User: The target is a DUF4365 domain-containing protein from Thermomonosporaceae, possibly a single domain: MTPGGEASRFVDRRNHQGGYGEAFVRVLVAAAGLRLAKPEPDLDGIDFCLWPDRVGSLRGARSVPINVQVKSDSVADEDATHWRYRLEVPHFNALADPETVFPTYLFLVVVPRDVDEYAMATPDGMLLRRAAYWHSLQGKDLITDAAKGAKKRVCVPKANLLTVDSLRTLVSAPHTRVEAS

The starting minibinder is: GPIILRLRLKVPGEPDRTLVVDVSRREEGGRVIYDVDVYPNEDAKRPSLILGMNEDELRNFIANLRAAFNS

Co-folded model of the target and the binder:
Amino acid sequence: MTPGGEASRFVDRRNHQGGYGEAFVRVLVAAAGLRLAKPEPDLDGIDFCLWPDRVGSLRGARSVPINVQVKSDSVADEDATHWRYRLEVPHFNALADPETVFPTYLFLVVVPRDVDEYAMATPDGMLLRRAAYWHSLQGKDLITDAAKGAKKRVCVPKANLLTVDSLRTLVSAPHTRVEAS
Amino acid sequence: GPIILRLRLKVPGEPDRTLVVDVSRREEGGRVIYDVDVYPNEDAKRPSLILGMNEDELRNFIANLRAAFNS
């Protein structure tokens, strides 16, 4: 990454990448029948608050609103079972905070390196590349002594594919698990 | 603006923690906006989440909260 050339294009691509990742999530949220609000921008790292479009529209007796931090990643650092992502410590702590007002999740959107590969529209539909994954850091120890600008590596399970169905489950998950057990 | 609605919501599985939701109303550019401030507990001095909504969004959000936390 060179300043003045690649760094300049990288900054522009970072804004484009983030906007695409956010749109990817918005499509899934709309398809899932959820409402979405953007919290005040000065709050640590939460991009969306999601809740059902209608009371009782999801399976289960209760649907708790959830908070979501969205990250887009084109590096594609992975092993067989997980995506690895380096998360800024303040954002990690916001996701791990035991005093969260609502269940809070990381949504990792894995996107192509080439922005021209983001979307392909055809008469039969639109393919949005590549996939999003959810992850909960609830219950992880907060990092209180990290250097400024430090990052924490998180491992996002590939099994946690974000789909219309899994997104609906996340909004209902605490109610569904509690009631099922 | 002044608080027009305050909800106290018991957190499931945490008997000593109650979420507080304050709703206030303001006008911006000729439109009514409702500010929804969510506090993680009764002692919190600052909200953990601040959302702006129109009236329809607010009614749906509050109805969802009441359904989710009134058990």

How does it sit?

Expert: Binder strand 4 pairs with the backbone of target E40 through I50. Helix 1 lies across target W51, P65 and F102, while binder L19, V38 and P40 gather around target V101. These structures and all outcomes are computed, not measured.

User: Binder E57, in helix 1, grazes target R35 and W51. Does E57->D leave binding unchanged?

Expert: No, predicted binding goes up, making this the current lead. D57 forms a salt bridge with target R35 and rests against W51. The shorter side chain probably positions its charge better here.

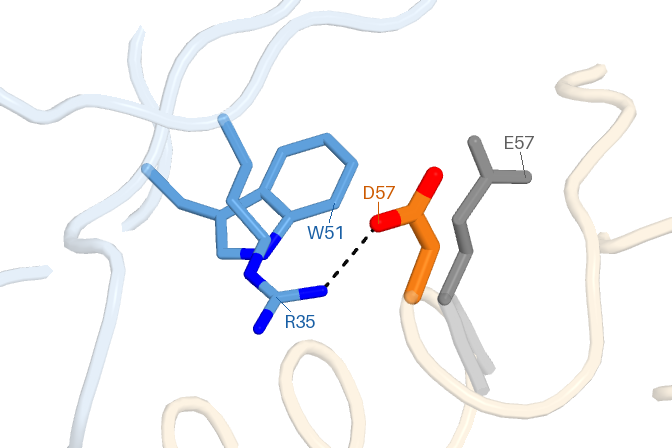
E57->D beside target R35 and W51, with the old side chain gray, the new orange and target residues blue. Throughout, dashed lines are the polar contacts of just the one model drawn; the description keeps to bonds found in a majority of the models.

User: Can you tell me whether E14->Q, V38->I and L51->V damage the interface? Loop residue E14 has no stable contact, V38 meets target V101, and L51 covers target A37, P39 and C49.

Expert: Yes, predicted binding suffers, so they are dropped. V51 loses target C49, I38 shifts to target F102, and Q14 skims target R177. Valine may be too short at 51.

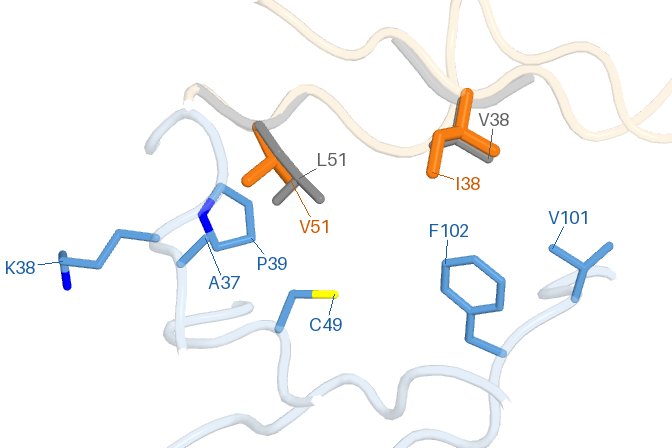
L51->V and V38->I near target P39, C49, V101 and F102.

User: How should P12->H, L19->Y, P47->Y and N60->K rank against the current lead? P12 touches target H175, L19 target V101, and P47 nothing consistently; N60 hydrogen-bonds to target W51 and D53.

Expert: Far below, with no reliable pose predicted. Lysine near target R35 could be repelled, but there are no contacts to confirm that.

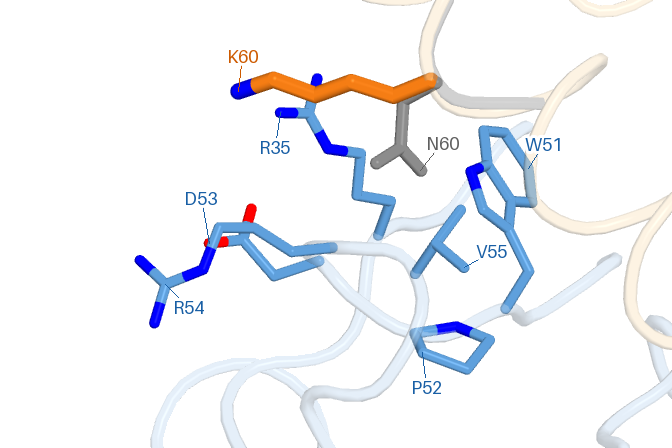
N60->K overlaid on the earlier pose, near target R35, W51 and D53.

User: Do I50->T, D57->E, N60->S and S71->N leave binding unchanged? The old residues engage target E40, R35, W51 and R62, respectively.

Expert: Yes, predicted binding is about the same, and the current lead stays. T50 keeps the strand pairing, E57 loses the salt bridge, and N71 releases target R62. S60 adds a hydrogen bond to the backbone of target P52, perhaps compensating.

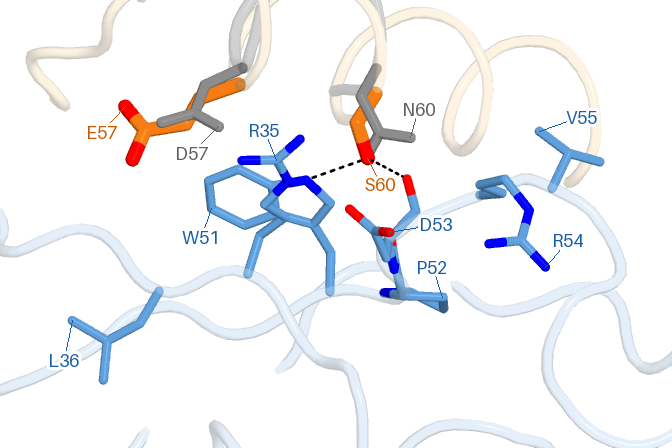
N60->S and D57->E around target R35, W51, P52 and D53.

User: F69, just past the helix, leans on target V64. Does F69->I damage the interface?

Expert: Yes, predicted binding suffers badly. I69 has no lasting contact, suggesting that this position needs an aromatic ring's reach.

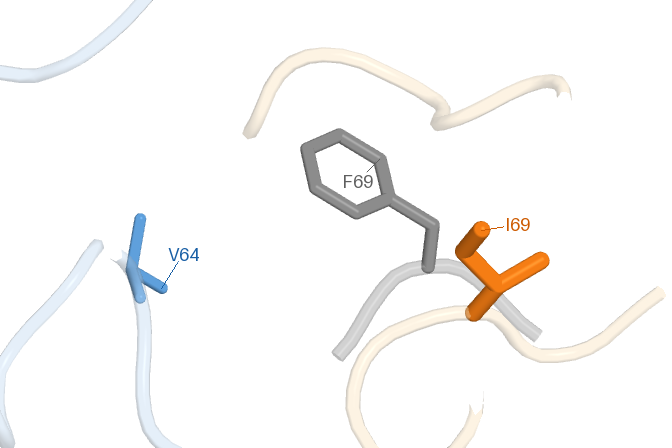
F69->I beside target V64.

User: I50 lies against target E40 and bonds to its backbone. Where does I50->Y rank?

Expert: Far below the current lead, without a dependable predicted pose. A bulky ring may disrupt the strand pairing.

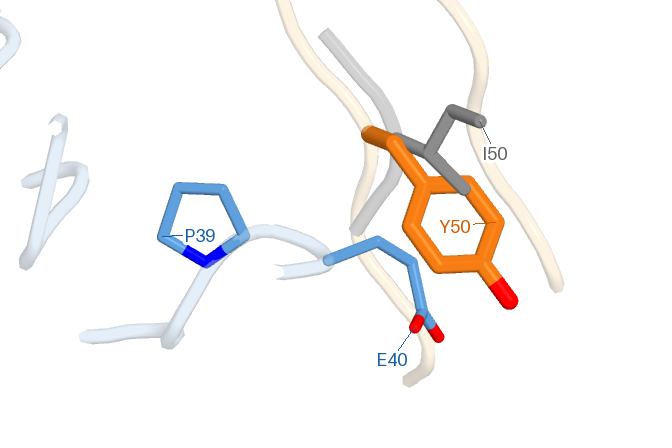
I50->Y overlaid on the earlier pose, beside target P39 and E40.

User: Do L19->M, Y39->F, L49->I and S71->G leave binding unchanged? L19 and, faintly, Y39 touch target V101; L49 spans target P39, N67, V101 and F102; S71 bonds to target R62.

Expert: No, predicted binding goes down. M19 adds target F102, but F39 and G71 disengage, and I49 keeps only target P39. Branching near the backbone may fit poorly at 49.

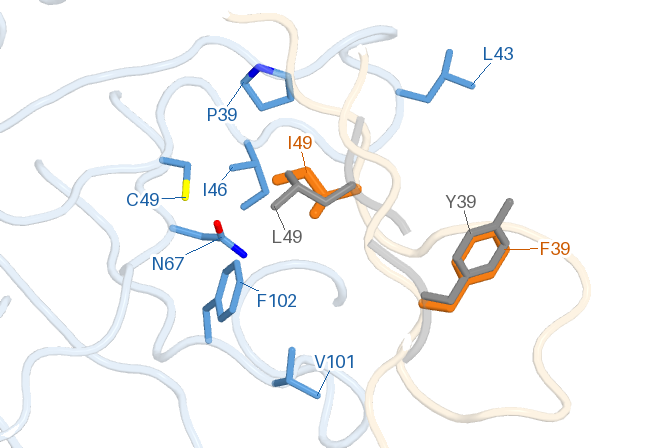
L49->I and Y39->F near target P39, N67, V101 and F102.

User: Would P40->Y, L51->M, F61->A and N64->K damage the interface? P40 meets target V101, L51 target C49, and N64 target V55; F61 nestles among target W51, P65 and F102.

Expert: Yes, predicted binding suffers severely, and no trustworthy pose emerges. Removing the F61 ring plausibly leaves a hydrophobic cavity, though that substitution is not isolated.

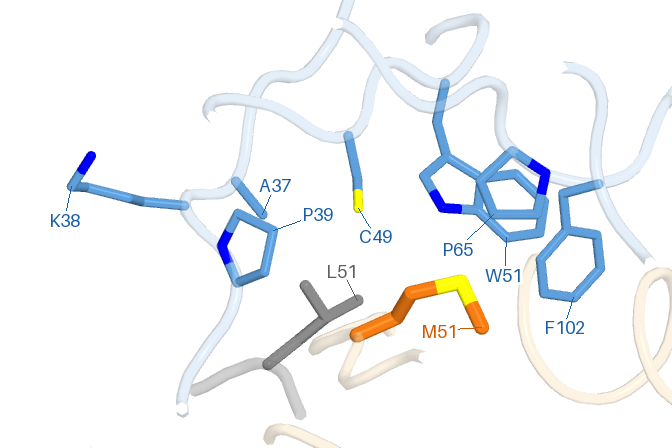
L51->M among target A37, P39, C49 and W51.

User: How does the design with P12->L, L19->V, L51->W and N64->M rank? The old contacts include target H175, V101, C49 and V55, respectively.

Expert: Far below the current lead; the prediction cannot place it reliably. Tryptophan may overfill the space at 51, but the cause is unresolved.

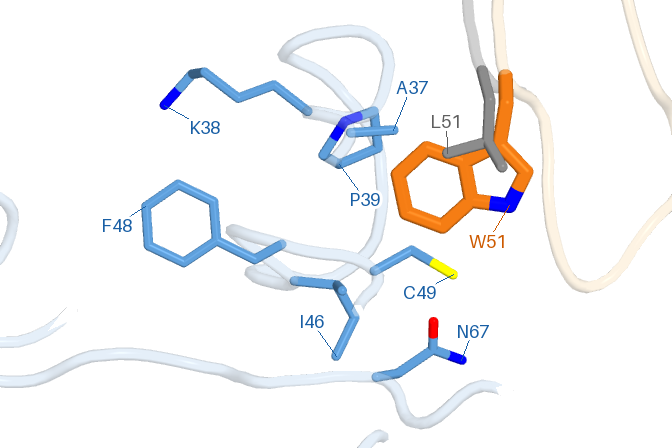
L51->W among target A37, P39 and C49.

User: Do G52->A, N60->S, A67->S and A68->G leave binding unchanged? G52 and A67 graze target A37 and V55, N60 bonds to target W51 and D53, and A68 touches target V64.

Expert: No, predicted binding rises, and this becomes the current lead. S60 adds a bond to the backbone of target P52, S67 settles against target V55, and the G68 backbone bonds to target R62. A52 changes little. Small side chains may let the helix sit closer.

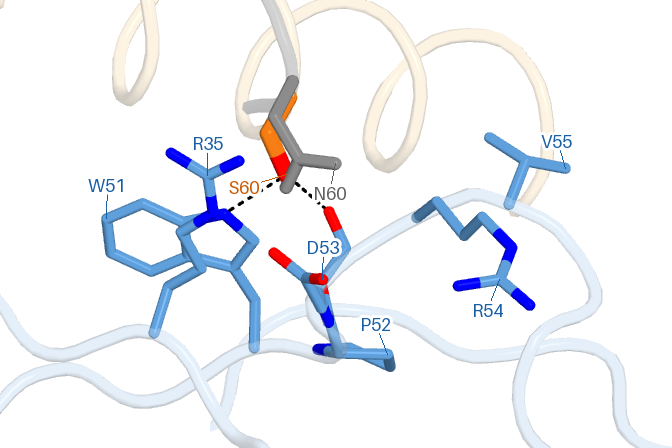
N60->S beside target W51, P52 and D53.

User: Can you tell whether E28->D, D43->Q and N64->T harm the interface? Only helix residue N64 makes contact, now hydrogen-bonding to target P52 and S63.

Expert: No, binding is predicted to benefit, so all three join the current lead. T64 fits against target W51, P52, S63, V64 and P65, while D28 and Q43 stay clear. Threonine's methyl group probably suits this largely nonpolar patch.

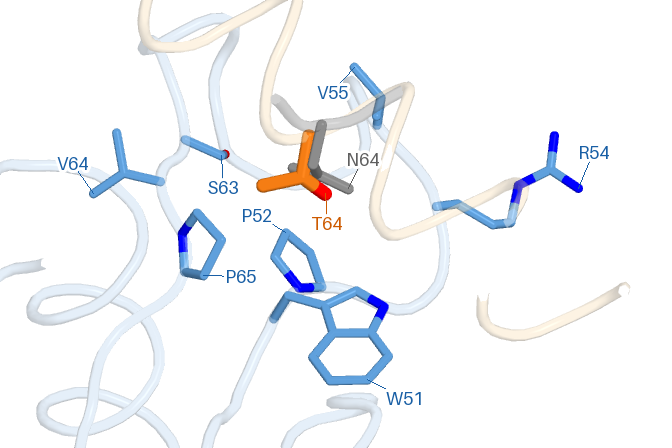
N64->T among target W51, P52, V64 and P65.

User: How should L49->V, S60->R and T64->S rank? L49 reaches target P39 and F102, S60 bonds to target W51, and T64 fills that patch.

Expert: Below the current lead in predicted binding. V49 makes only glancing contacts, R60 approaches the positive target R35 and R54, and S64 retains just target P52 and P65. Lost packing and repulsion could both contribute.

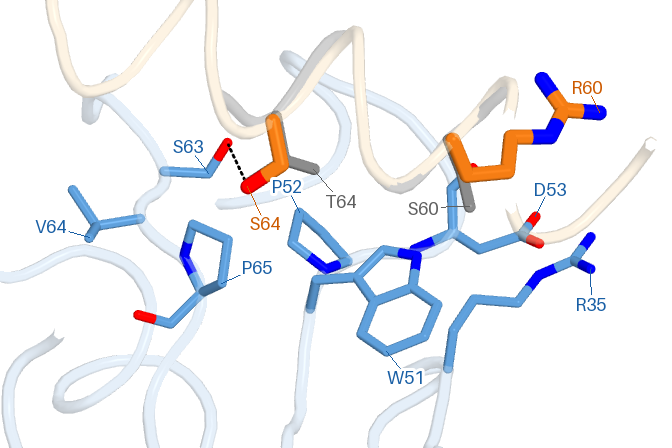
T64->S and S60->R near target R35, W51, P52 and P65.

User: Do D56->E, D57->E, S67->A and G68->A leave binding unchanged? Both aspartates engage target R35, while S67 and G68 bond to the backbone of target S63.

Expert: No, predicted binding falls. E56 gains a salt bridge to target R35 as E57 loses one. A68 touches target V64, but both bonds to target S63 disappear, probably loosening the helix end.

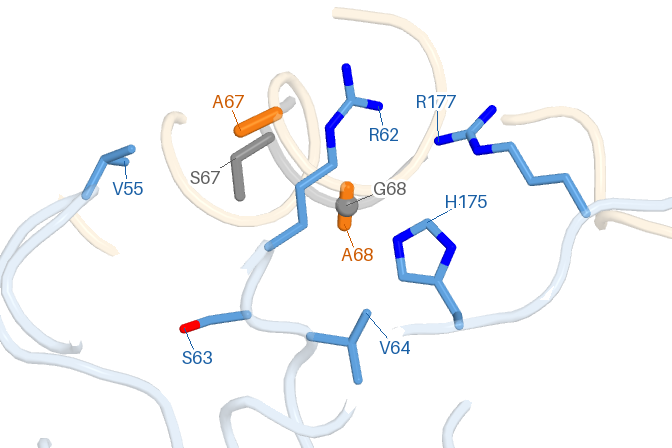
G68->A and S67->A near target V55, S63 and V64.

User: Would the loop substitutions D16->N, P40->Y, F69->Y and N70->S damage the interface? P40 now skims target E99 and V101, F69 meets target V64 and F102, and the others lack stable contacts.

Expert: No, predicted binding improves, and all four carry forward. Y40 spreads over target E99, T100 and V101, Y69 preserves the ring's contacts, and N16 and S70 remain free. The broader surface at 40 may explain the gain.

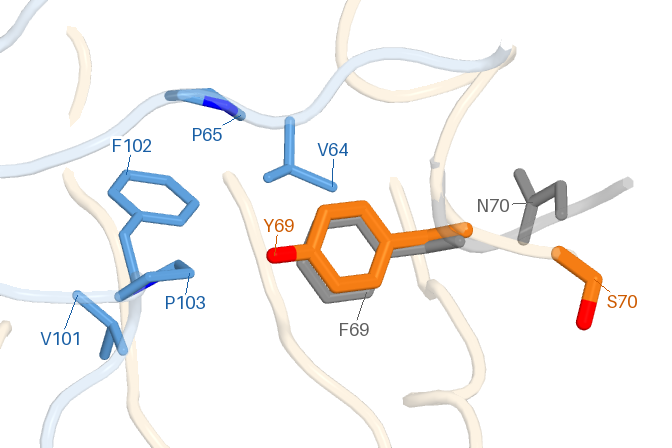
F69->Y and N70->S near target V64 and F102.

User: Where do R17->K, L19->P and D56->E rank? R17 brushes target T100, L19 touches target V101, and the D56 backbone bonds to target R35.

Expert: They are predicted level with the current lead, which stays. K17 disengages, P19 still meets target V101, and E56 forms a salt bridge with target R35. That may offset packing lost elsewhere on target V101.

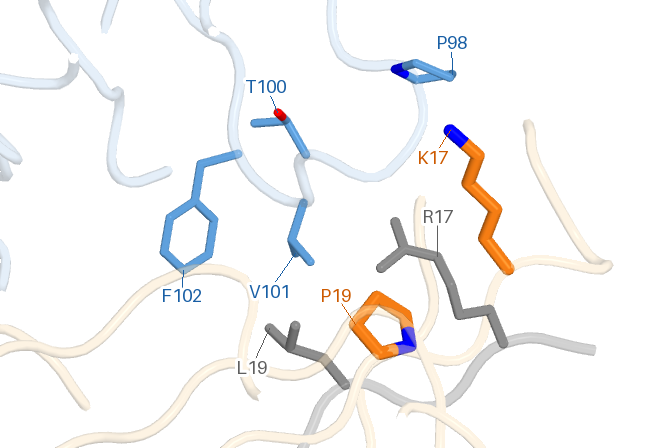
L19->P and R17->K near target T100 and V101.

User: Do I50->N, S60->R, S67->L and G68->H leave binding unchanged? I50 pairs with target E40, S60 bonds to target W51, and the other two bond to target S63.

Expert: No, predicted binding drops sharply. N50 and H68 still bond to their partners, but L67 loses target S63, and R60 loses target W51 while nearing target R35. Charge repulsion is one plausible contributor.

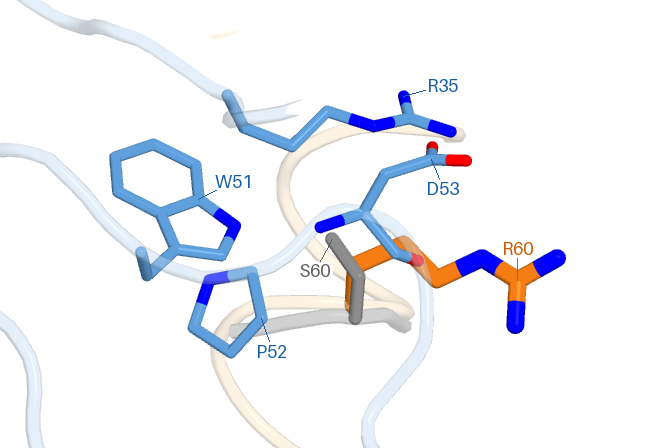
S60->R beside target R35, W51 and D53.

User: Do L49->E, D56->E, D57->E and S60->D damage the interface? L49 contacts target P39, L43, N67, V101 and F102; the aspartates hold target R35, and S60 target W51.

Expert: No, binding is expected to hold, though the current lead remains. E49 trades some packing for a hydrogen bond to target N67. E56 and D60 form salt bridges with target R35, perhaps replacing the one lost at 57.

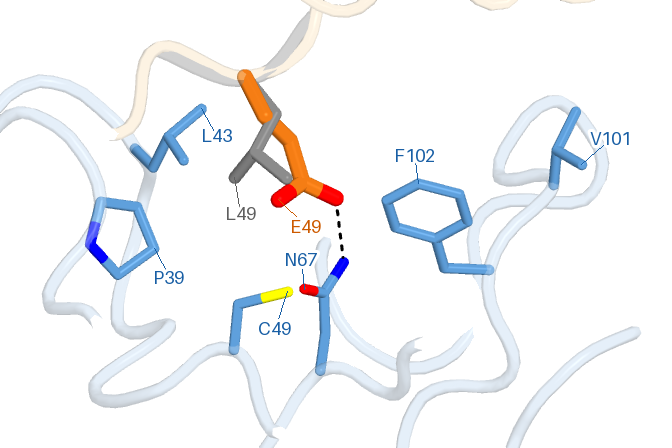
L49->E among target L43, N67 and F102.

User: Starting from those same leucine contacts, how does L49->F alone rank?

Expert: Level with the current lead in predicted binding, so leucine stays. F49 keeps target P39, V101 and F102, apparently enough hydrophobic contact.

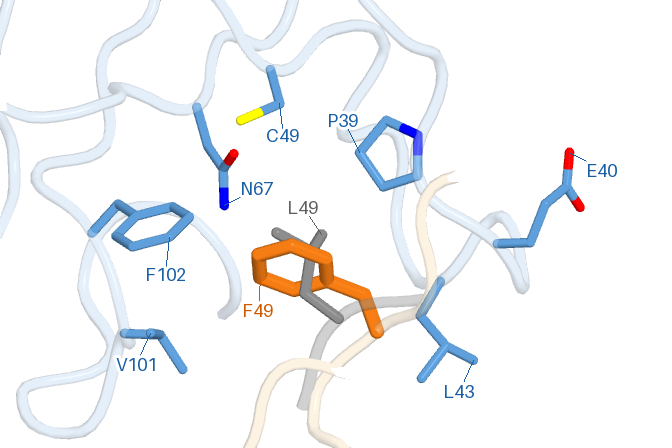
L49->F among target P39, V101 and F102.

User: Which design is best overall, and what does this target want?

Expert: The best is predicted to bind far better than the start, with a confidently modelled interface: GPIILRLRLKVPGEPNRTLVVDVSRREDGGRVIYDVDVYYNEQAKRPSLILAMNEDDLRSFIATLRSGYSS

It carries D16->N, E28->D, P40->Y, D43->Q, G52->A, E57->D, N60->S, N64->T, A67->S, A68->G, F69->Y and N70->S.

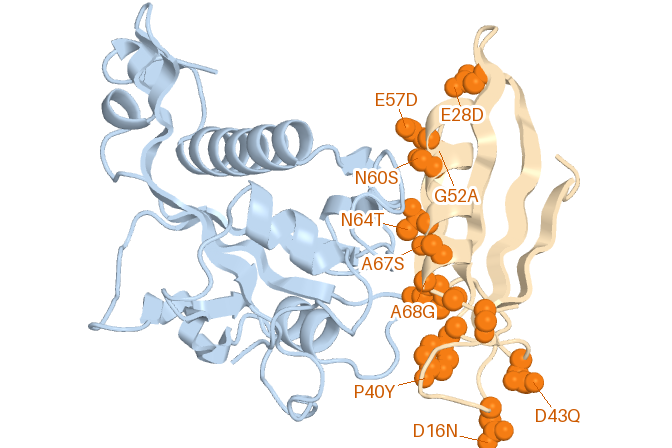
The final complex, with the target pale blue, the binder pale orange and substituted side chains as orange spheres.

The predictions favor a binder strand paired with target E40 through position 50, flanked by leucine at 51 and leucine or phenylalanine at 49. Along the helix, they favor an acid reaching target R35, as D57 does, with F61 and T64 against target W51 and P65. Small S60, S67 and G68 supply hydrogen bonds. Tyrosine at 40 covers the target loop around V101, and an aromatic ring at 69 reaches target V64.

They disfavor tyrosine at 50 and isoleucine at 69. Less certainly, since these substitutions come in groups, they disfavor positive charge at 60, valine or isoleucine at 49, and replacing L51 or F61.